# Designing a minibinder for the helix and strand of an ACT domain

The site considered here, on an ACT domain-containing protein from Nocardioides, posed a problem of mixed chemistry. A helix, a strand and their neighboring loops placed greasy side chains among charged groups and polar backbone. A binder had to cover the nonpolar surface while compensating any polar groups that it cut off from water.

Target sequence: MTDQLPETLLITLSGKDRPGVTSTIFATLSRAGVEVVDIEQIVLRGRLILGVLVTAPRDWKKLSAAVVETAQALDMTVDVERGVGDNRSRAVAAPT

Starting minibinder, 82 residues: SPKYRAEARYDAATRIATVDIFRIGETTPIDTFTVDIEPGLSVNMIGAFVFAALADFVRAERRMREPVSKDPDNARFRFDIR

Here is the predicted structure of the unmutated complex.
Amino acid sequence: MTDQLPETLLITLSGKDRPGVTSTIFATLSRAGVEVVDIEQIVLRGRLILGVLVTAPRDWKKLSAAVVETAQALDMTVDVERGVGDNRSRAVAAPT
Amino acid sequence: SPKYRAEARYDAATRIATVDIFRIGETTPIDTFTVDIEPGLSVNMIGAFVFAALADFVRAERRMREPVSKDPDNARFRFDIR
């Protein structure tokens, strides 16, 4: 029997870093009611690279379009990739 | 390896998250700031807004860890900063 991993969206944002970029993206995600699974950010010489993993809502294409629109308004490059969670294995129950 | 860490606590009654920054291995903060966050958000979304405020405060590589307290009215978080 195969366990099903939840569907997720990986949002990758990059461009010139400036105050409020990250919070603006999160405001868009908050309105969609998604759960944030993971966040990682790198800033090198004023360039932002932000990775956010969220649960995929049923209307994930609508969320993806909203994220792209938000990124365009911020003059940022964005990628949204649908997938499943990670390879975190379930602990195999030991016989008692 | 992270050089700093942050701890945050959020109180829905005040709508304020307080963020303390530490050198690794130390218990006395080297800096502190606050951010206003609307009540009624999930714990993980509160953490995301704290992360965003921290990103503006400390422009360095960082990672959000699992929330320490999962009570959305009194959420607590830890962050690694490189």

All structures and changes in binding described here were predicted by computation, and none was observed in an experiment. Each variant was made from the working design, the best one up to that point, and compared with it. Mutated positions always belong to the binder.

## The binder's helix and the strand beyond it

The first variant combined S to N at position 42, A to Y at position 48, R to D at position 59 and M to Y at position 64. It was predicted to be harmful. Neither it nor the starting design could be placed reliably on the target, so contacts offered no explanation. The starting sequence remained the working design.

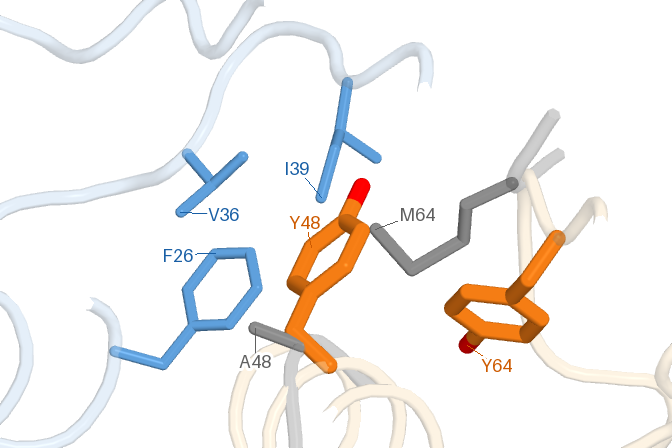
A to Y at position 48 and M to Y at position 64 are shown near target F26, V36 and I39, with old side chains gray, new ones orange and target residues blue. Dashes in these pictures mark polar contacts in a single prediction; some don't hold up in repeat predictions, and the text doesn't count them.

R to L at position 62 was predicted to be very helpful. The binder now had a well-defined placement, in which L62, on its fourth strand, rested against target Q41 and shared a backbone hydrogen bond with it. Arginine has the same backbone groups, so the gain probably came from a shorter, uncharged side chain that let the two strands settle together. This became the working design.

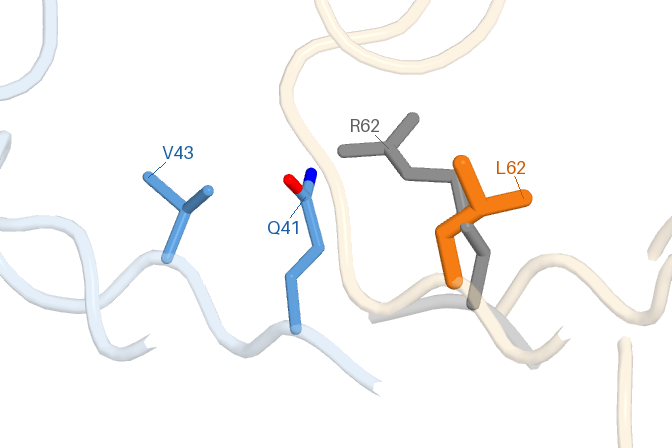
R to L at position 62 is shown with target Q41 and V43.

The next variant carried D to R at position 20, E to D at position 61, L to G at position 62 and V to L at position 68, a set predicted to be harmful. Positions 20 and 68 made no lasting target contact. Binder E61 had sat near the like charge of target E40, whereas D61 lay against target I42 and hydrogen-bonded to the backbone of V43. G62 kept its backbone bond but lost the packing on target Q41, and binder F51 lost target T22, F26 and E40. These losses may have outweighed the gains, which included binder M45 reaching target L29.

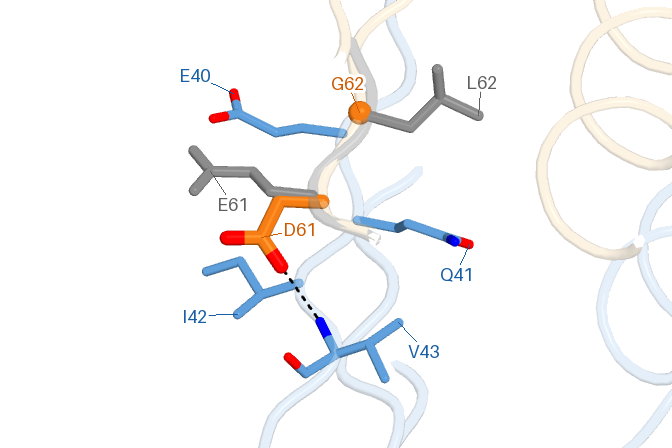
E to D at position 61 and L to G at position 62 are shown with target E40, Q41, I42 and V43.

A to I at position 55, in the binder's helix, was predicted to be very harmful. The alanine had only grazed target Q41, while isoleucine pressed against both T22 and Q41. Although binder E61 gained contact with target I42, binder F51 came away from target T22 and F26, and binder M64 lost its backbone bond to target I39. The branched side chain seemed to act as a wedge, adding local contact at its neighbors' expense.

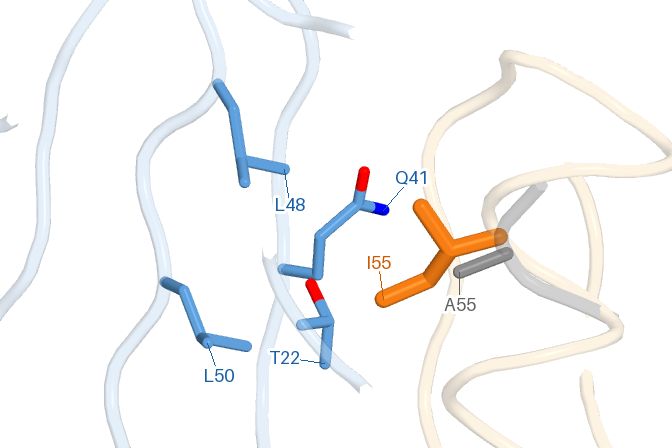
A to I at position 55 is shown with target T22, Q41, L48 and L50.

F to L at position 49, A to G at position 52, D to S at position 56 and R to K at position 59 were together predicted to be very harmful. In the working design, F49 had covered target F26, A27 and S30, and A52 had nestled against target T22, S23 and F26. Binder D56 had touched target P19 and hydrogen-bonded to the backbone of G20, while binder R59 formed a salt bridge with target D17. With all four side chains made smaller, no reliable placement remained, though no single mutation could be blamed.

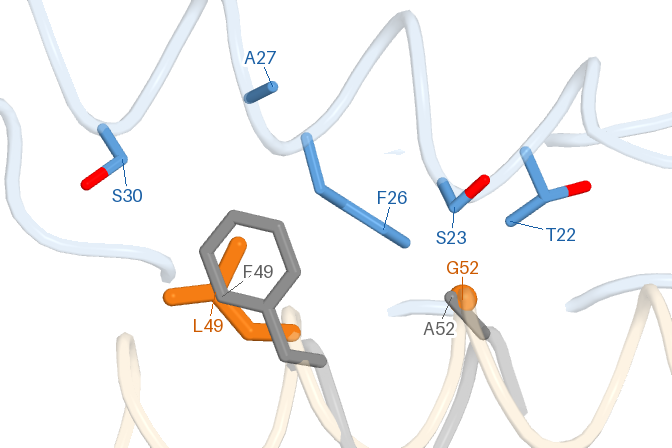
F to L at position 49 and A to G at position 52 are shown with target T22, S23, F26, A27 and S30.

M to A at position 64 was predicted to be harmless, leaving binding about the same. Alanine gave up methionine's packing against target I39 but preserved the backbone hydrogen bond to it, suggesting that the backbone mattered more here. The working design kept M64.

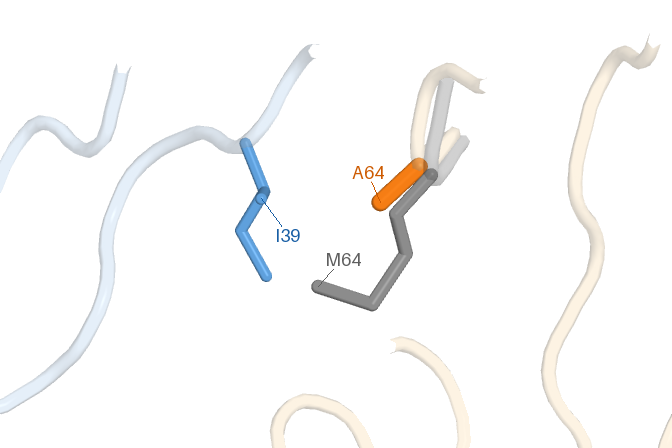
M to A at position 64 is shown with target I39.

## The surface facing target F26

A variant with F to I at position 51, A to K at position 52 and A to I at position 60 was predicted to be very harmful. Binder F51 had spanned the target's helix and strand, touching T22, F26, I39, E40 and Q41, and the backbone of binder A60 had hydrogen-bonded to target Q41. The variant had no dependable bound arrangement. Losing the bridging ring and crowding a charged lysine into the space of A52 were both plausible causes.

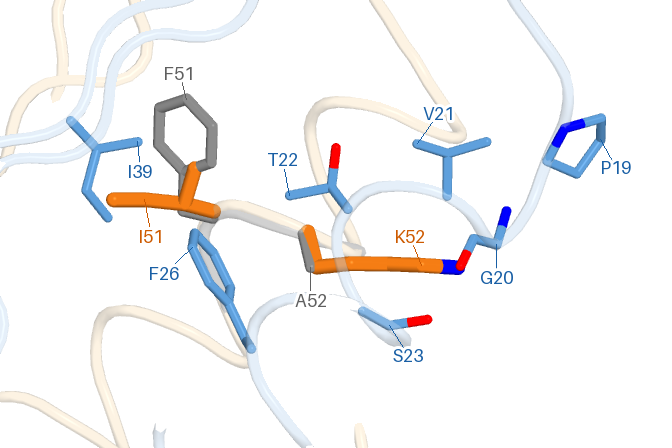
A to K at position 52 and F to I at position 51 are shown with the variant laid onto the earlier design's pose, near target P19, G20, V21, T22, S23, F26 and I39.

Another joined F to L at position 49, D to H at position 56, A to L at position 60 and L to M at position 62. This combination was predicted to be very harmful. The original residues had engaged the target's helix, its loop at P19 and G20, and its strand at Q41. After all three regions were disturbed, the binder's position became uncertain and the individual effects could not be separated.

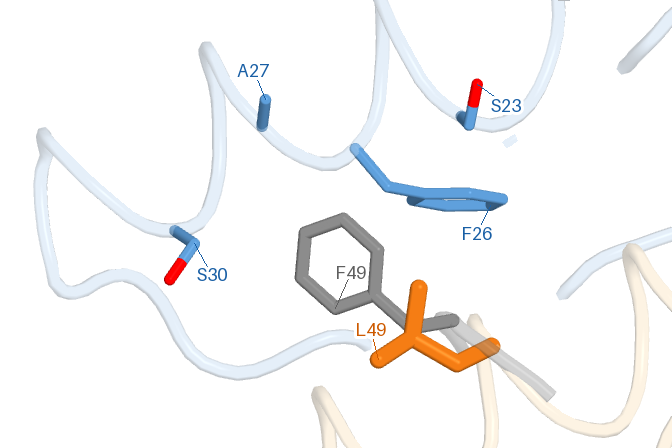
F to L at position 49 is shown with target S23, F26, A27 and S30.

On its own, F to H at position 49 was predicted to be very harmful. Where phenylalanine had lain across target F26, A27 and S30, histidine only brushed F26. Histidine is also aromatic, but its smaller, more polar ring apparently could not cover this largely nonpolar patch.

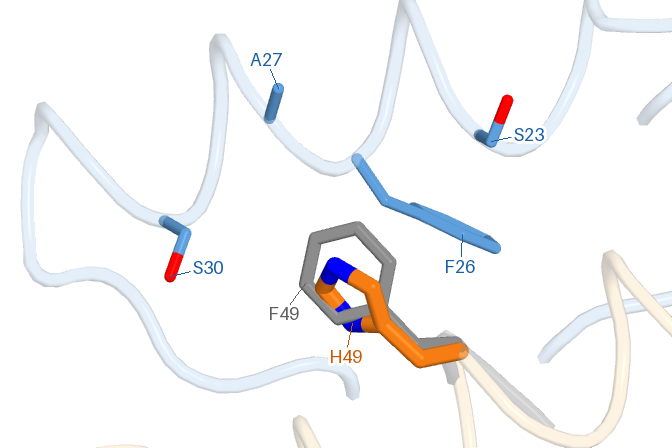
F to H at position 49 is shown with target S23, F26, A27 and S30.

## The scaffold behind the interface

K to R at position 3, A to P at position 75 and F to Y at position 79 were jointly predicted to be helpful. None of these positions held a steady target contact before or after, so contacts did not explain the gain. Proline can stiffen a loop, but its contribution was not isolated. All three mutations entered the working design.

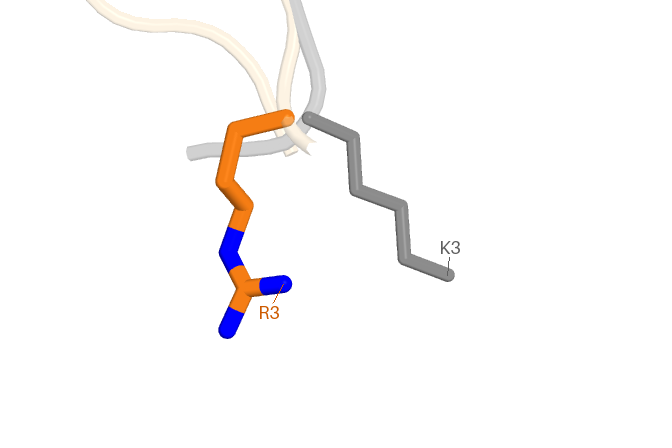
K to R at position 3 is shown, with no target residue close enough to draw.

D to R at position 20 was predicted to be harmless, with no clear change in binding. Neither side chain engaged the target from this spot on the binder's second strand, which probably explained why reversing the charge mattered so little. The working design stayed as it was.

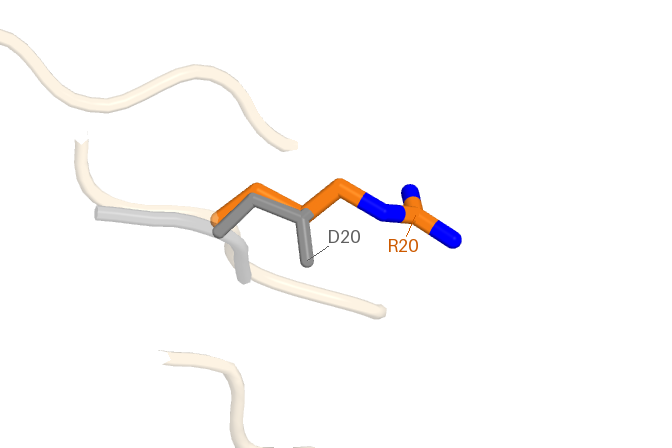
D to R at position 20 is shown, with no target residue near enough to appear.

## Along the binder's helix and the paired strands

The combination of N to G at position 44, A to V at position 52 and L to V at position 62 was predicted to be very harmful. The hydrogen bond from binder N44 to the backbone of target V36 gave way to one between the G44 backbone and target E35. V52 touched the same residues as alanine, and V62 kept the backbone bond to target Q41 without the packing. Binder M45 gained target L29, but binder F49 lost target A27 and binder F51 lost target T22 and F26. The helix may have shifted, loosening both rings.

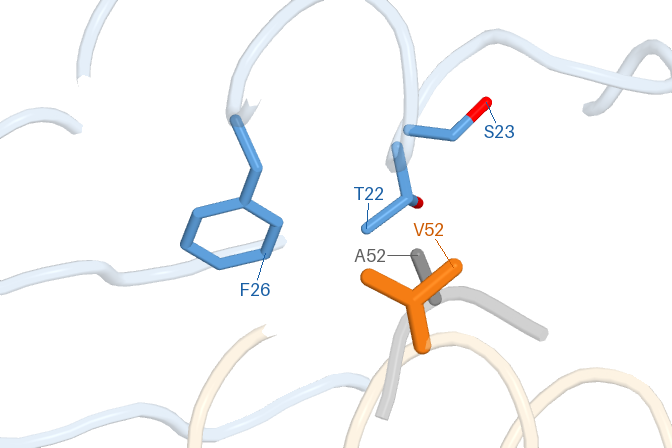
A to V at position 52 is shown with target T22, S23 and F26.

Next came N to Q at position 44, A to L at position 48, F to P at position 51 and E to Q at position 61, predicted as a group to be very harmful. Binder A48 had fitted against target F26 and V36, near the bridging F51, and the variant could no longer be positioned with confidence. Proline was a natural suspect, since it removed the ring and lacks the backbone NH that a helix uses for hydrogen bonding, but it was not tested alone.

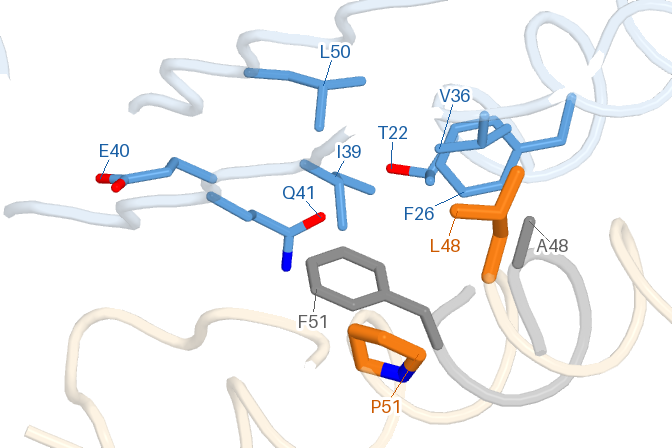
F to P at position 51 and A to L at position 48 are shown with target T22, F26, V36, I39, E40, Q41 and L50.

F to D at position 49, accompanied by A to G at position 52, D to S at position 56 and R to K at position 59, was predicted to be very harmful. D49 and S56 made no persistent target contact, and G52 scarcely reached target T22. K59 retained the salt bridge to target D17 but lost P19. That bridge, and new packing of binder N44 against target E35 and V36, apparently could not replace the helix's broad contact.

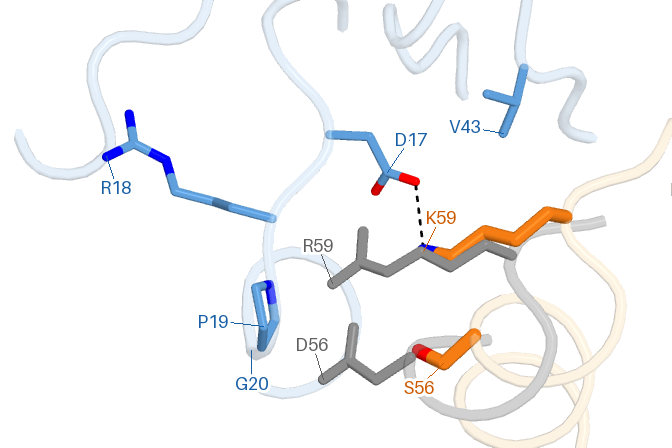
R to K at position 59 and D to S at position 56 are shown with target D17, R18, P19, G20 and V43.

The single mutation F to V at position 49 was predicted to be very harmful. Valine kept none of the ring's contacts. Binder F51 also lost target F26, and binder D56 and R59 both lost their packing against target P19. Hydrophobicity alone therefore seemed insufficient without phenylalanine's reach and flat face.

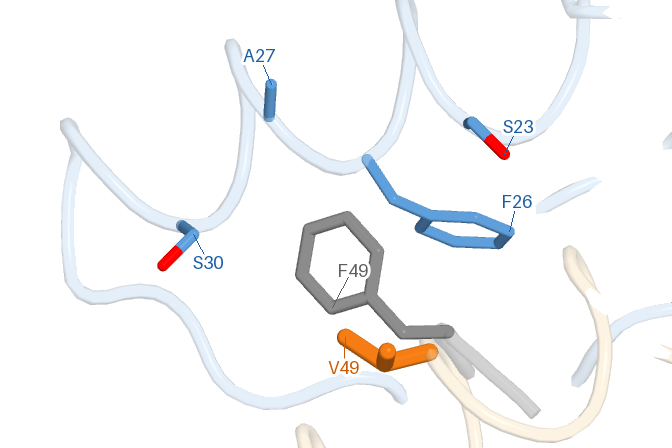
F to V at position 49 is shown with target S23, F26, A27 and S30.

Changing A to M at position 52 was predicted to be very harmful. Methionine still touched target T22 and F26 but traded S23 for I39. Binder M45 gained target F26 and E35, while binder F49 lost target A27 and S30 and binder F51 lost target T22. Alanine's small size had probably allowed the two helices to sit closely together.

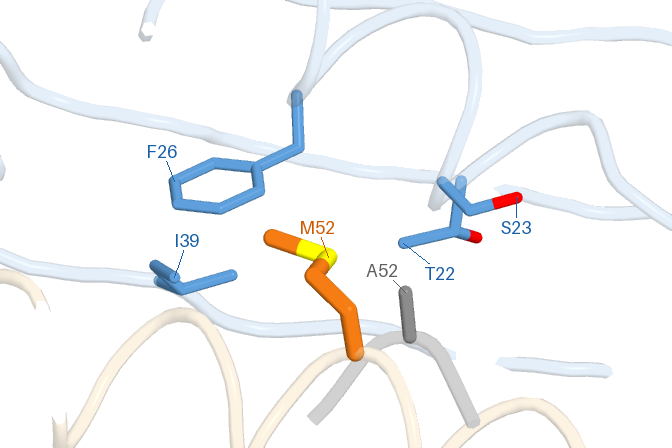
A to M at position 52 is shown with target T22, S23, F26 and I39.

A variant combining D to R at position 20, G to R at position 47, E to D at position 61 and M to L at position 64 was predicted to be helpful. R20 stayed out of contact, and R47 lightly touched target V36 and V37, where glycine had made no steady contact. The shorter D61 kept its packing on target I42, no longer sat close to the like charge of E40, and hydrogen-bonded to the backbone of V43. L64 preserved both interactions with target I39 and added packing on D38.

Elsewhere, binder N44 gained packing on target E35 and V36, binder S42 lost a hydrogen bond to target E35, and binder F51 lost target T22 and E40. A better match to the acidic target strand was a plausible reason for the net gain, though no one mutation could be credited. All four were kept.

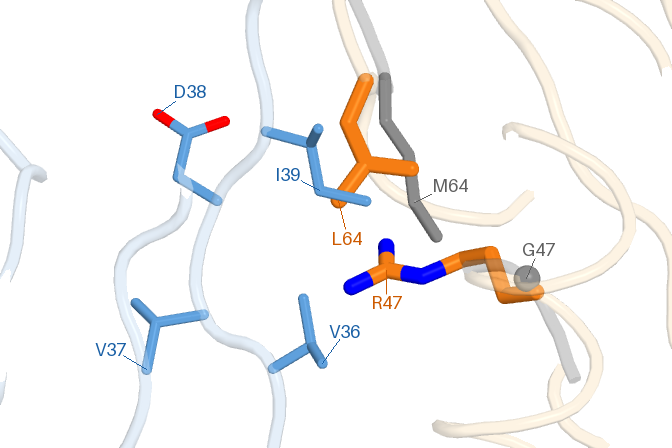
M to L at position 64 and G to R at position 47 are shown with target V36, V37, D38 and I39.

## The whole interface

That variant was the best overall, predicted to bind far better than the start and with a confidently modelled interface. It carried the new residues R3, R20, R47, D61, L62, L64, P75 and Y79.

Final sequence: SPRYRAEARYDAATRIATVRIFRIGETTPIDTFTVDIEPGLSVNMIRAFVFAALADFVRADLRLREPVSKDPDNPRFRYDIR

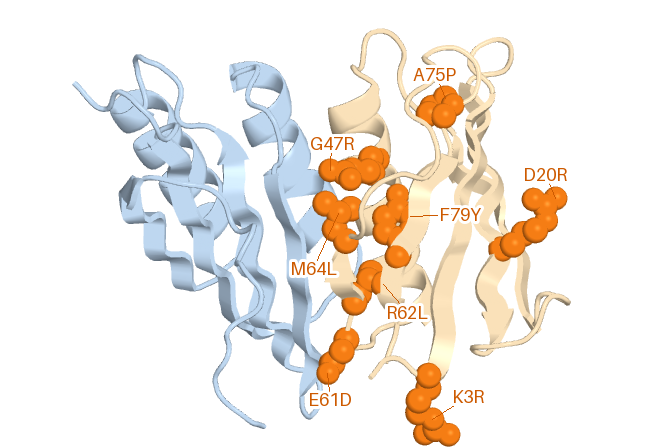
The final complex is shown with the target pale blue, the binder pale orange and the side chains that differ from the start as orange spheres.

The predictions favored a binder helix that mixed large rings with small side chains around target F26. Phenylalanine was preferred at position 49 and alanine at positions 52 and 55, each supported by single mutations. Binder F51 bridged target F26 and I39, while binder D56 and R59 held the target loop from D17 to G20 through hydrogen bonds and a salt bridge, although these three were only changed alongside others.

Along the target strand, the predictions favored backbone pairing from binder positions 62 and 64 to target Q41 and I39. Leucine suited position 62, whereas position 64 was more tolerant. In the best design, binder R63 formed salt bridges with target D38 and E40, and the short binder D61 reached the backbone of target V43. The changes to avoid, by these predictions, were arginine at position 62, a smaller or more polar residue at position 49, and added bulk at positions 52 or 55, even when that bulk made new contacts of its own.